Researcher: A tryptophan sits among the strands that form this site on bleomycin resistance protein, our target. Its sequence is: MGAPVIRFDIGCRDREKTVAFYEKVFGWTPKAAPFNTEMETGGGKGIDGAVTALGHEPHNYVMIYMEVADVDAGCEAIRAGGGEITVGPVEIPGGGGKFAWFTDPEGNQLAIFEPPSAS

The starting design is a 64-residue minibinder: SRRMRRVLNRLKRLLVYVKAQAPNPTFDDLMNVARNMTDQTDLPEDEKAEVVAGLRELARELMQ

Modelled complex:
Amino acid sequence: MGAPVIRFDIGCRDREKTVAFYEKVFGWTPKAAPFNTEMETGGGKGIDGAVTALGHEPHNYVMIYMEVADVDAGCEAIRAGGGEITVGPVEIPGGGGKFAWFTDPEGNQLAIFEPPSAS
Amino acid sequence: SRRMRRVLNRLKRLLVYVKAQAPNPTFDDLMNVARNMTDQTDLPEDEKAEVVAGLRELARELMQ
């Protein structure tokens, strides 16, 4: 069973400059927010994501969110596979689902997301 | 501490993500998540309090 990539997050120091780059070069459509900019990549396919600048280190990163059926089981599988859970599981308020952030064995920061259940 | 600062910065990214994903979140919703994420860390209690305070400042800005 697969775990499709459903979101990305691109870290940076200068949010406005970074957003302008993706807008100019690739035609992404930004929706500004205080600390990140949601980016619609267009074309009616693929995935959308965000550009984030929060004064953090490392400032430059690319991370992806993989959709899984069960975040708790996903965390166990990640640990068994040599990864490490950095935060989570955490429930998103308002029935928004669950997520966890983890590092893979190479140390890349990534995420899994469980969509809300029907009940 | 440097470890506390790294934890705070990571949890700020997560709080921003939660604000973006949650349907109509309230300030209290964000603070409940902030406390839950902070409680999952192994930081000392005084450092957890500092982390929650920093996340509260961010939550106020996110709700403006």

Modeller: Every structure and outcome we discuss is a computed prediction, not a measurement.

Researcher: The first step is R10H, in the binder's first helix, where Arg10 rests against target Val87 and that tryptophan, Trp101. Is predicted binding tighter or looser?

Modeller: Neither, really. Histidine keeps Trp101 and trades Val87 for target Gln109, perhaps an even exchange. The starting sequence remains the working design.

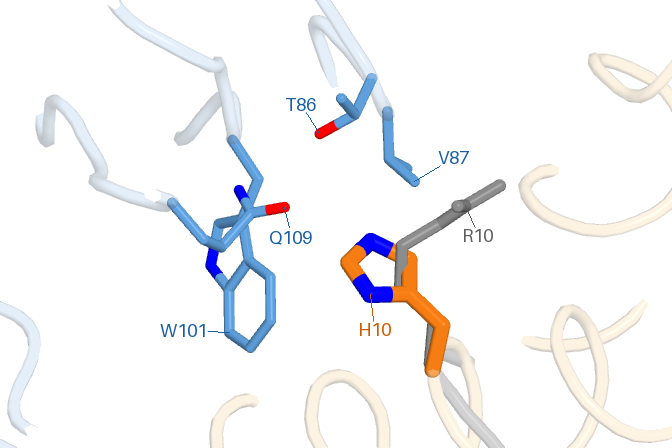
R10H near target Val87, Trp101 and Gln109, with the old side chain gray, the new one orange and target residues blue. Here and below, any dashes link polar atoms that lie close in one sampled model; some don't hold up in repeat predictions, and the text doesn't count them.

Researcher: In A22F/Q40T, the binder's loop residue Ala22 touches target Pro93, while its second-helix Gln40 hydrogen-bonds to the backbone of target Gly88 and Pro89. Is it true that the pair would impair recognition?

Modeller: True, predicted recognition suffers. No reliable pose emerges, so new contacts are unknown. Threonine may be too short for those bonds, or phenylalanine may crowd the loop.

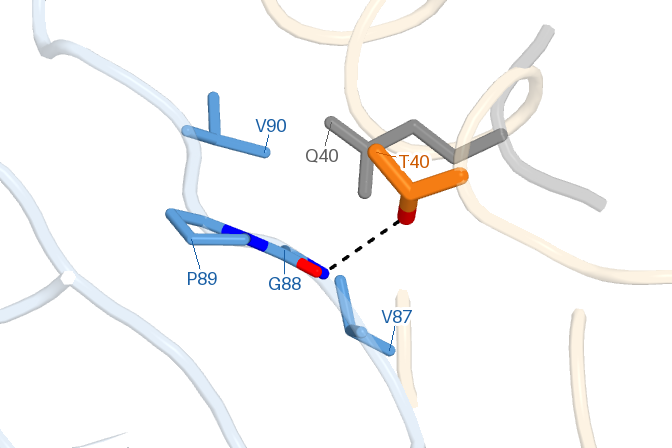
Q40T beside target Val87, Gly88, Pro89 and Val90.

Researcher: Y17L/V33R replaces binder Tyr17, which lies against target Arg7, Tyr65 and Phe99, and binder Val33, which meets target Pro93. Weaker or stronger than the working design?

Modeller: Far weaker, by prediction, with no dependable placement of the binder. Losing a broad aromatic ring could be costly, as could putting a long, charged side chain against proline, but the effects cannot be separated.

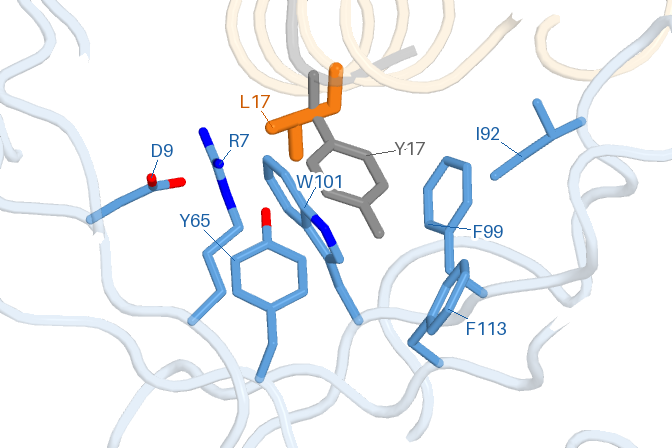
Y17L among target Arg7, Tyr65, Ile92 and Phe99.

Researcher: Binder Val16 contacts target Asn36 and Leu54. Will the target be held less tightly after V16M?

Modeller: No, about as tightly in the model. Methionine keeps only Leu54, and a few second-helix contacts drop away. Its extra length seems to offer nothing, and valine stays.

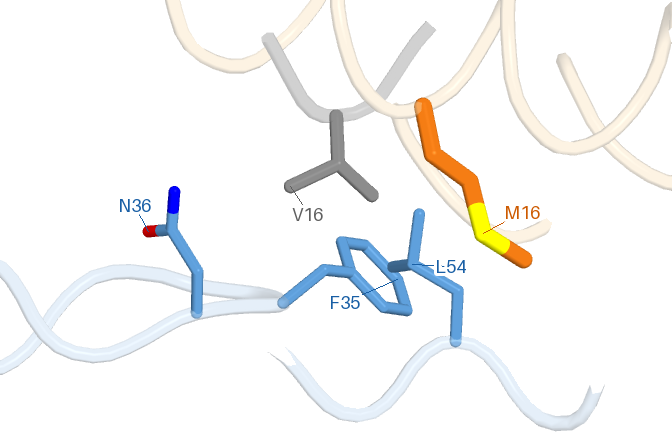
V16M near target Phe35, Asn36 and Leu54.

Researcher: Binder Arg13 touches target Leu54, His56 and Trp101 and hydrogen-bonds to target Tyr61. Binder Leu14 sits against target Val87, Phe99 and Trp101. How would you categorise R13P/L14M?

Modeller: As affinity-neutral in the prediction, so it is not kept. Proline loses Tyr61 and methionine loses Phe99. Proline usually strains a helix, and the contacts do not explain why this pair is tolerated.

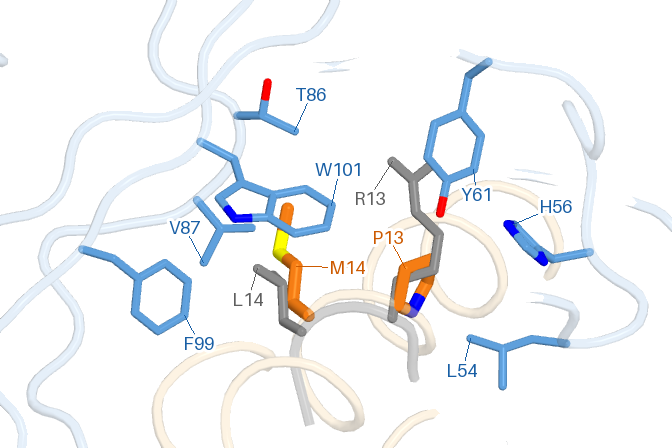
R13P/L14M with target Leu54, His56, Tyr61, Val87, Phe99 and Trp101.

Researcher: R13Q changes only that arginine, the partner of target Tyr61. Tighter or looser?

Modeller: Predicted binding hardly moves, so arginine stays. Glutamine hydrogen-bonds to target Asp9 and Tyr61 and still touches Leu54 and Trp101, suggesting that a positive charge is dispensable here.

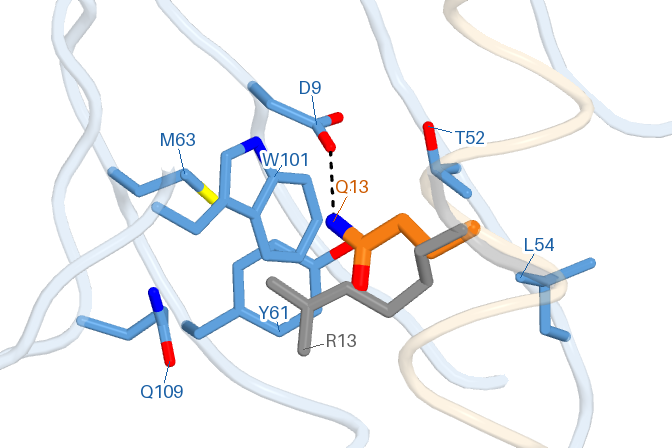
R13Q with target Asp9, Leu54, Tyr61 and Trp101.

Researcher: Binder Lys12 grazes target Leu54, and binder Glu61, in the third helix, leans on target Phe35. Suppose I say K12Y/E61T impairs recognition.

Modeller: Not true; computed recognition holds steady, and neither substitution is adopted. Tyrosine still only brushes Leu54, and threonine retains Phe35, so the ring probably does not need glutamate in particular.

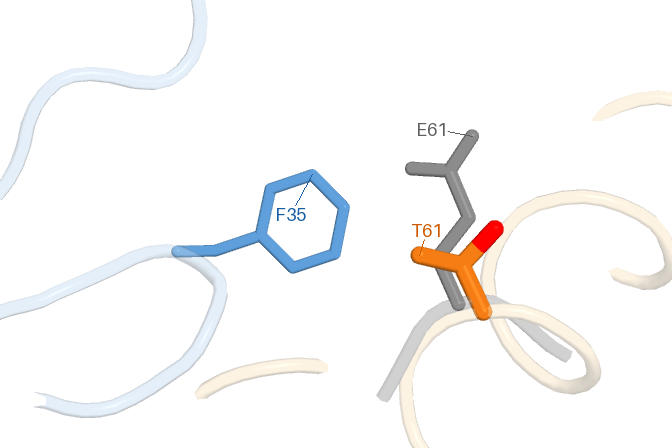
E61T beside target Phe35.

Researcher: L14A shortens the binder leucine facing target Val87, Phe99 and Trp101. Would that variant bind more weakly or more strongly?

Modeller: Much more strongly, the prediction says, and it becomes the working design. Alanine keeps Val87 and Trp101 but gives up Phe99, while binder Arg10 gains a hydrogen bond to the backbone of target Thr86. A small side chain may let the helix settle more comfortably against the strands. That would fit the lack of gain with bulky methionine, although it came paired with a proline.

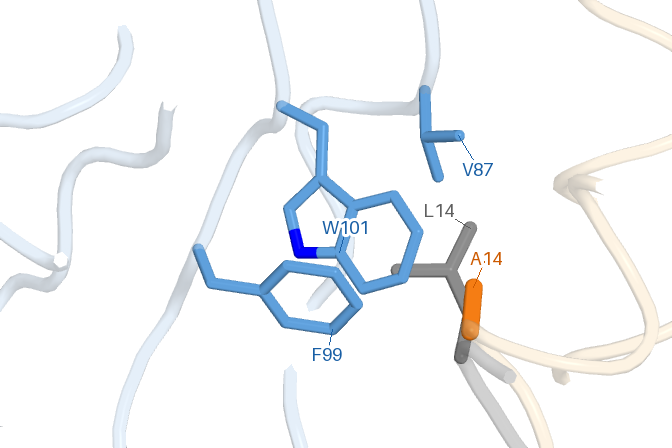
L14A facing target Val87, Phe99 and Trp101.

Researcher: Binder Leu11 also touches target Val87. Is the target bound less tightly after L11P?

Modeller: Yes, less tightly in the model. Proline makes no lasting target contact, and binder Arg10 loses its hold on target Thr86 and Trp101. Lacking a backbone amide hydrogen, proline may distort this turn of helix besides removing a nonpolar contact.

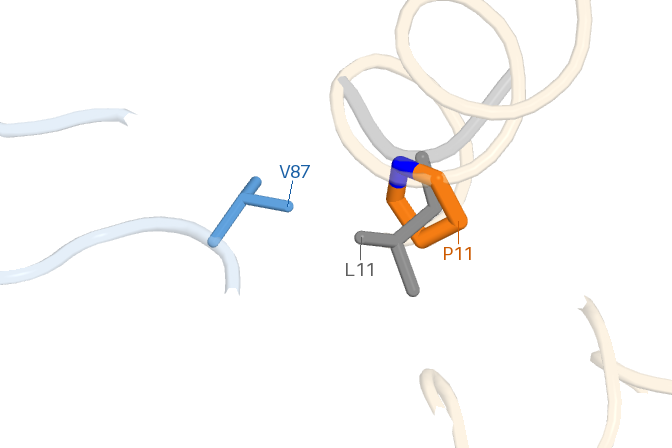
L11P next to target Val87.

Researcher: In the working design, binder Glu61 now only skims target Phe35. Does E61R enhance affinity, reduce it or leave it alone?

Modeller: It is predicted to be neutral, and glutamate stays. Arginine lies more fully against Phe35, while binder Arg10 loses its bond to target Thr86. With acidic, neutral and basic residues all tolerated, charge seems unimportant here.

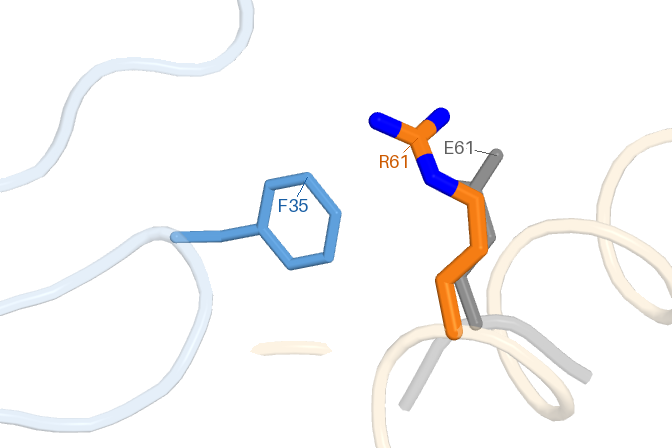
E61R alongside target Phe35.

Researcher: Binder Lys12 lightly touches target Leu54 and His56, and binder Val18 rests on target Pro93 and Phe99. Tighter or looser after K12R/V18F?

Modeller: Looser, as modelled. Arginine hydrogen-bonds to His56, and phenylalanine adds target Val90 and Ile92. However, binder Gln21 loses target Ile92, and binder Ala22 and Asp29 lose target Pro93. The large ring may push its neighbours off the surface, though neither substitution is tested alone.

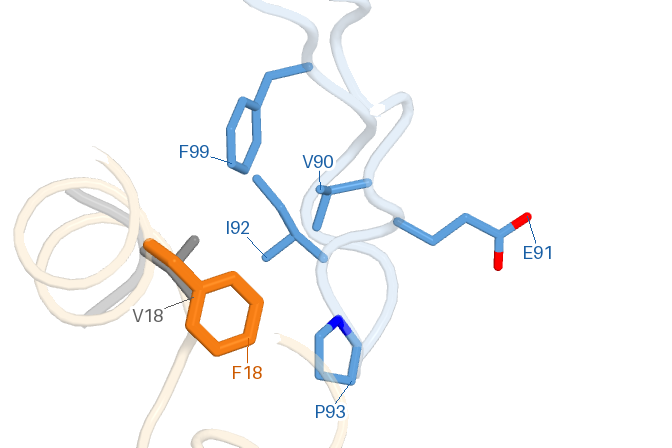
V18F among target Val90, Ile92, Pro93 and Phe99.

Researcher: Binder Met37, in the second helix, covers target Val87 and Val90. M37D would impair recognition: true or false?

Modeller: True, according to the prediction. Aspartate scarcely reaches either valine, and binder Gln40 loses its bond to target Gly88. A short, charged group that prefers water is probably a poor match for this nonpolar patch.

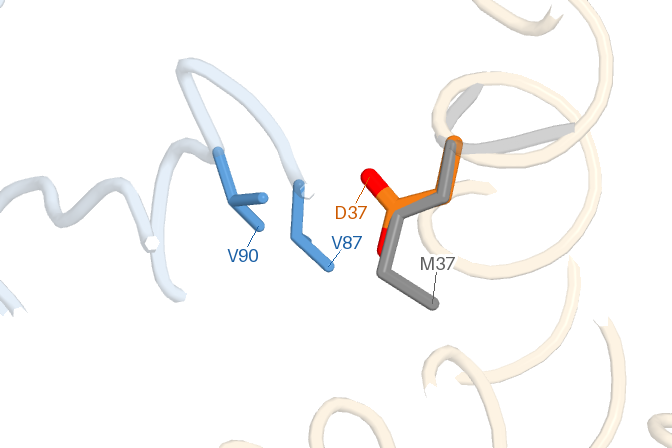
M37D opposite target Val87 and Val90.

Researcher: A20S/N36E changes binder Ala20, which just brushes target Asn36 and Glu38, and the binder's own Asn36, which grazes target Pro89. Weaker or stronger?

Modeller: Stronger is the expectation, and both substitutions join the working design. Serine lightly touches target Arg7, Asn36 and Glu38, glutamate settles against target Val90, and binder Tyr17 gains target Ile92. Glutamate's longer chain may extend the packing, or serine may suit its polar surroundings; neither can be credited alone.

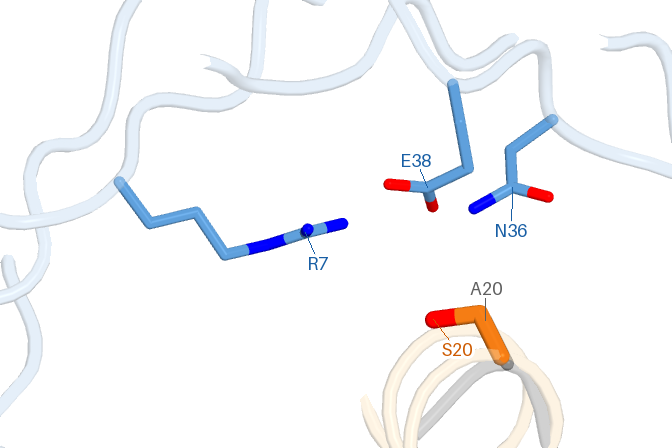
A20S near target Arg7, Asn36 and Glu38.

Researcher: Binder Asp29 lies against target Pro93. Will D29E loosen the hold?

Modeller: No, the modelled hold is about equally tight, so aspartate remains. Glutamate meets the same proline with the same charge, which probably explains the similarity.

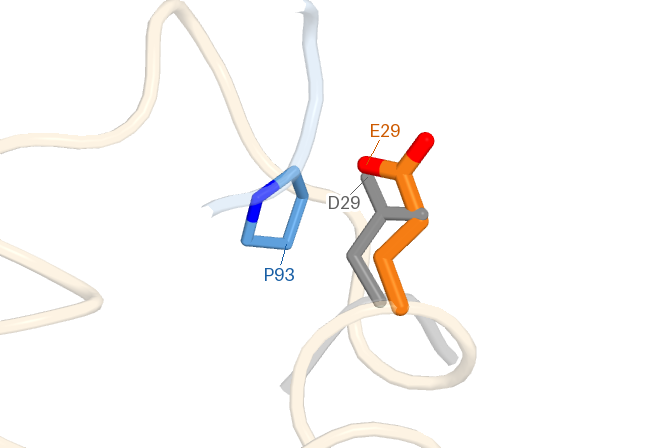
D29E beside target Pro93.

Researcher: Binder Arg6 has no consistent contact with the target. Which category fits R6E?

Modeller: Affinity-neutral, as computed, and it is not carried forward. Glutamate finds no steady partner either, so the charge reversal is presumably too remote to matter.

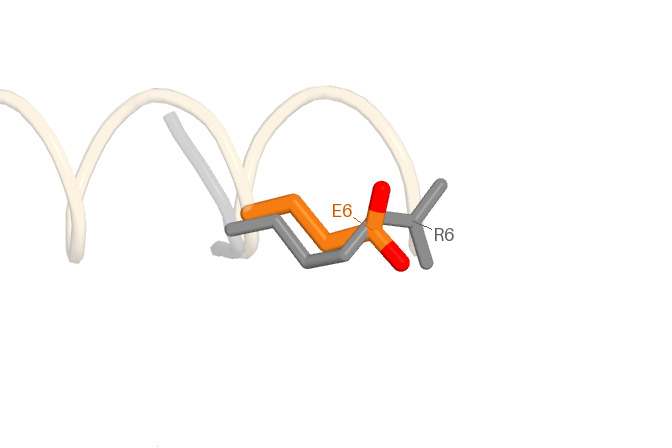
R6E, with no target residue close enough to draw.

Researcher: Binder Glu50, in the third helix, also lacks a regular target partner. Tighter or looser with E50R?

Modeller: Neither, in the prediction, and glutamate stays. Arginine also remains off the interface. Binder Leu58 loses contact with target Phe35, apparently at little cost.

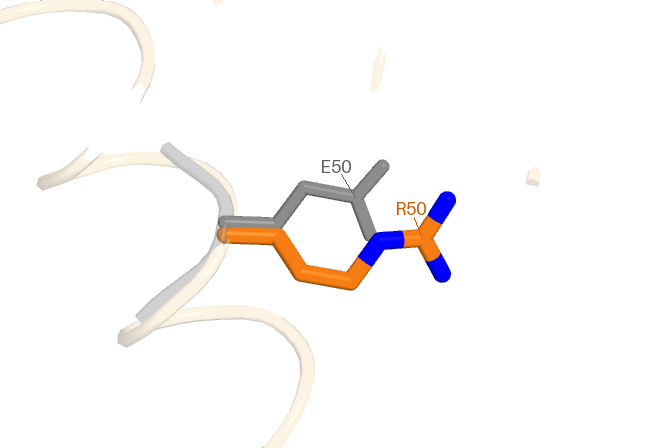
E50R, with no target residue within drawing range.

Researcher: Which design is best overall?

Modeller: The one carrying L14A/A20S/N36E. Its interface is confidently modelled, and its predicted binding is far better than at the start. Its sequence is: SRRMRRVLNRLKRALVYVKSQAPNPTFDDLMNVAREMTDQTDLPEDEKAEVVAGLRELARELMQ

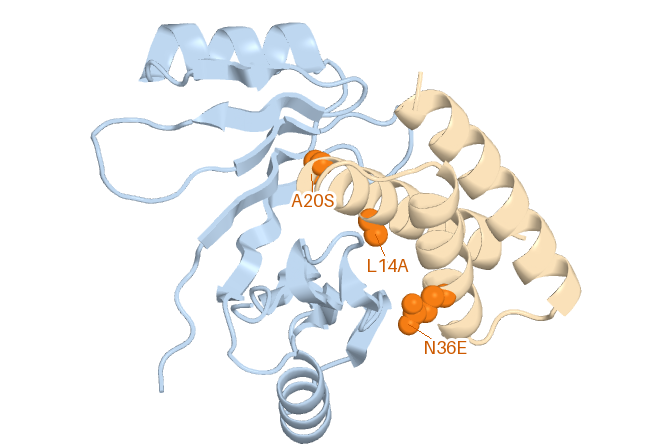
The whole final complex, with the target pale blue, the binder pale orange and the side chains changed by L14A/A20S/N36E as orange spheres.

Researcher: What does this target want from a binder?

Modeller: The predictions favor a helix laid across target Val87, Phe99 and Trp101, with a small side chain at binder position 14, where alanine gives the clearest gain. Around it, they support keeping the binder's nonpolar Leu11 and probably its aromatic Tyr17 and compact Val18, though those two are changed only in pairs. Binder positions 10 and 13 also touch the tryptophan but accept histidine and glutamine respectively.

On the second helix, the predictions favor nonpolar Met37 over the target's valines. Paired changes tentatively support binder Val33 and loop residue Ala22 against target Pro93, and binder Gln40 for backbone hydrogen bonds. Binder Ser20 and Glu36 help as a pair. The third helix meets target Phe35 through Leu58, Leu62 and a tolerant position 61.

The changes to avoid in the binder are proline at 11, aspartate at 37 and, less certainly, added bulk around target Pro93. Reversing charges away from the interface brings no predicted benefit.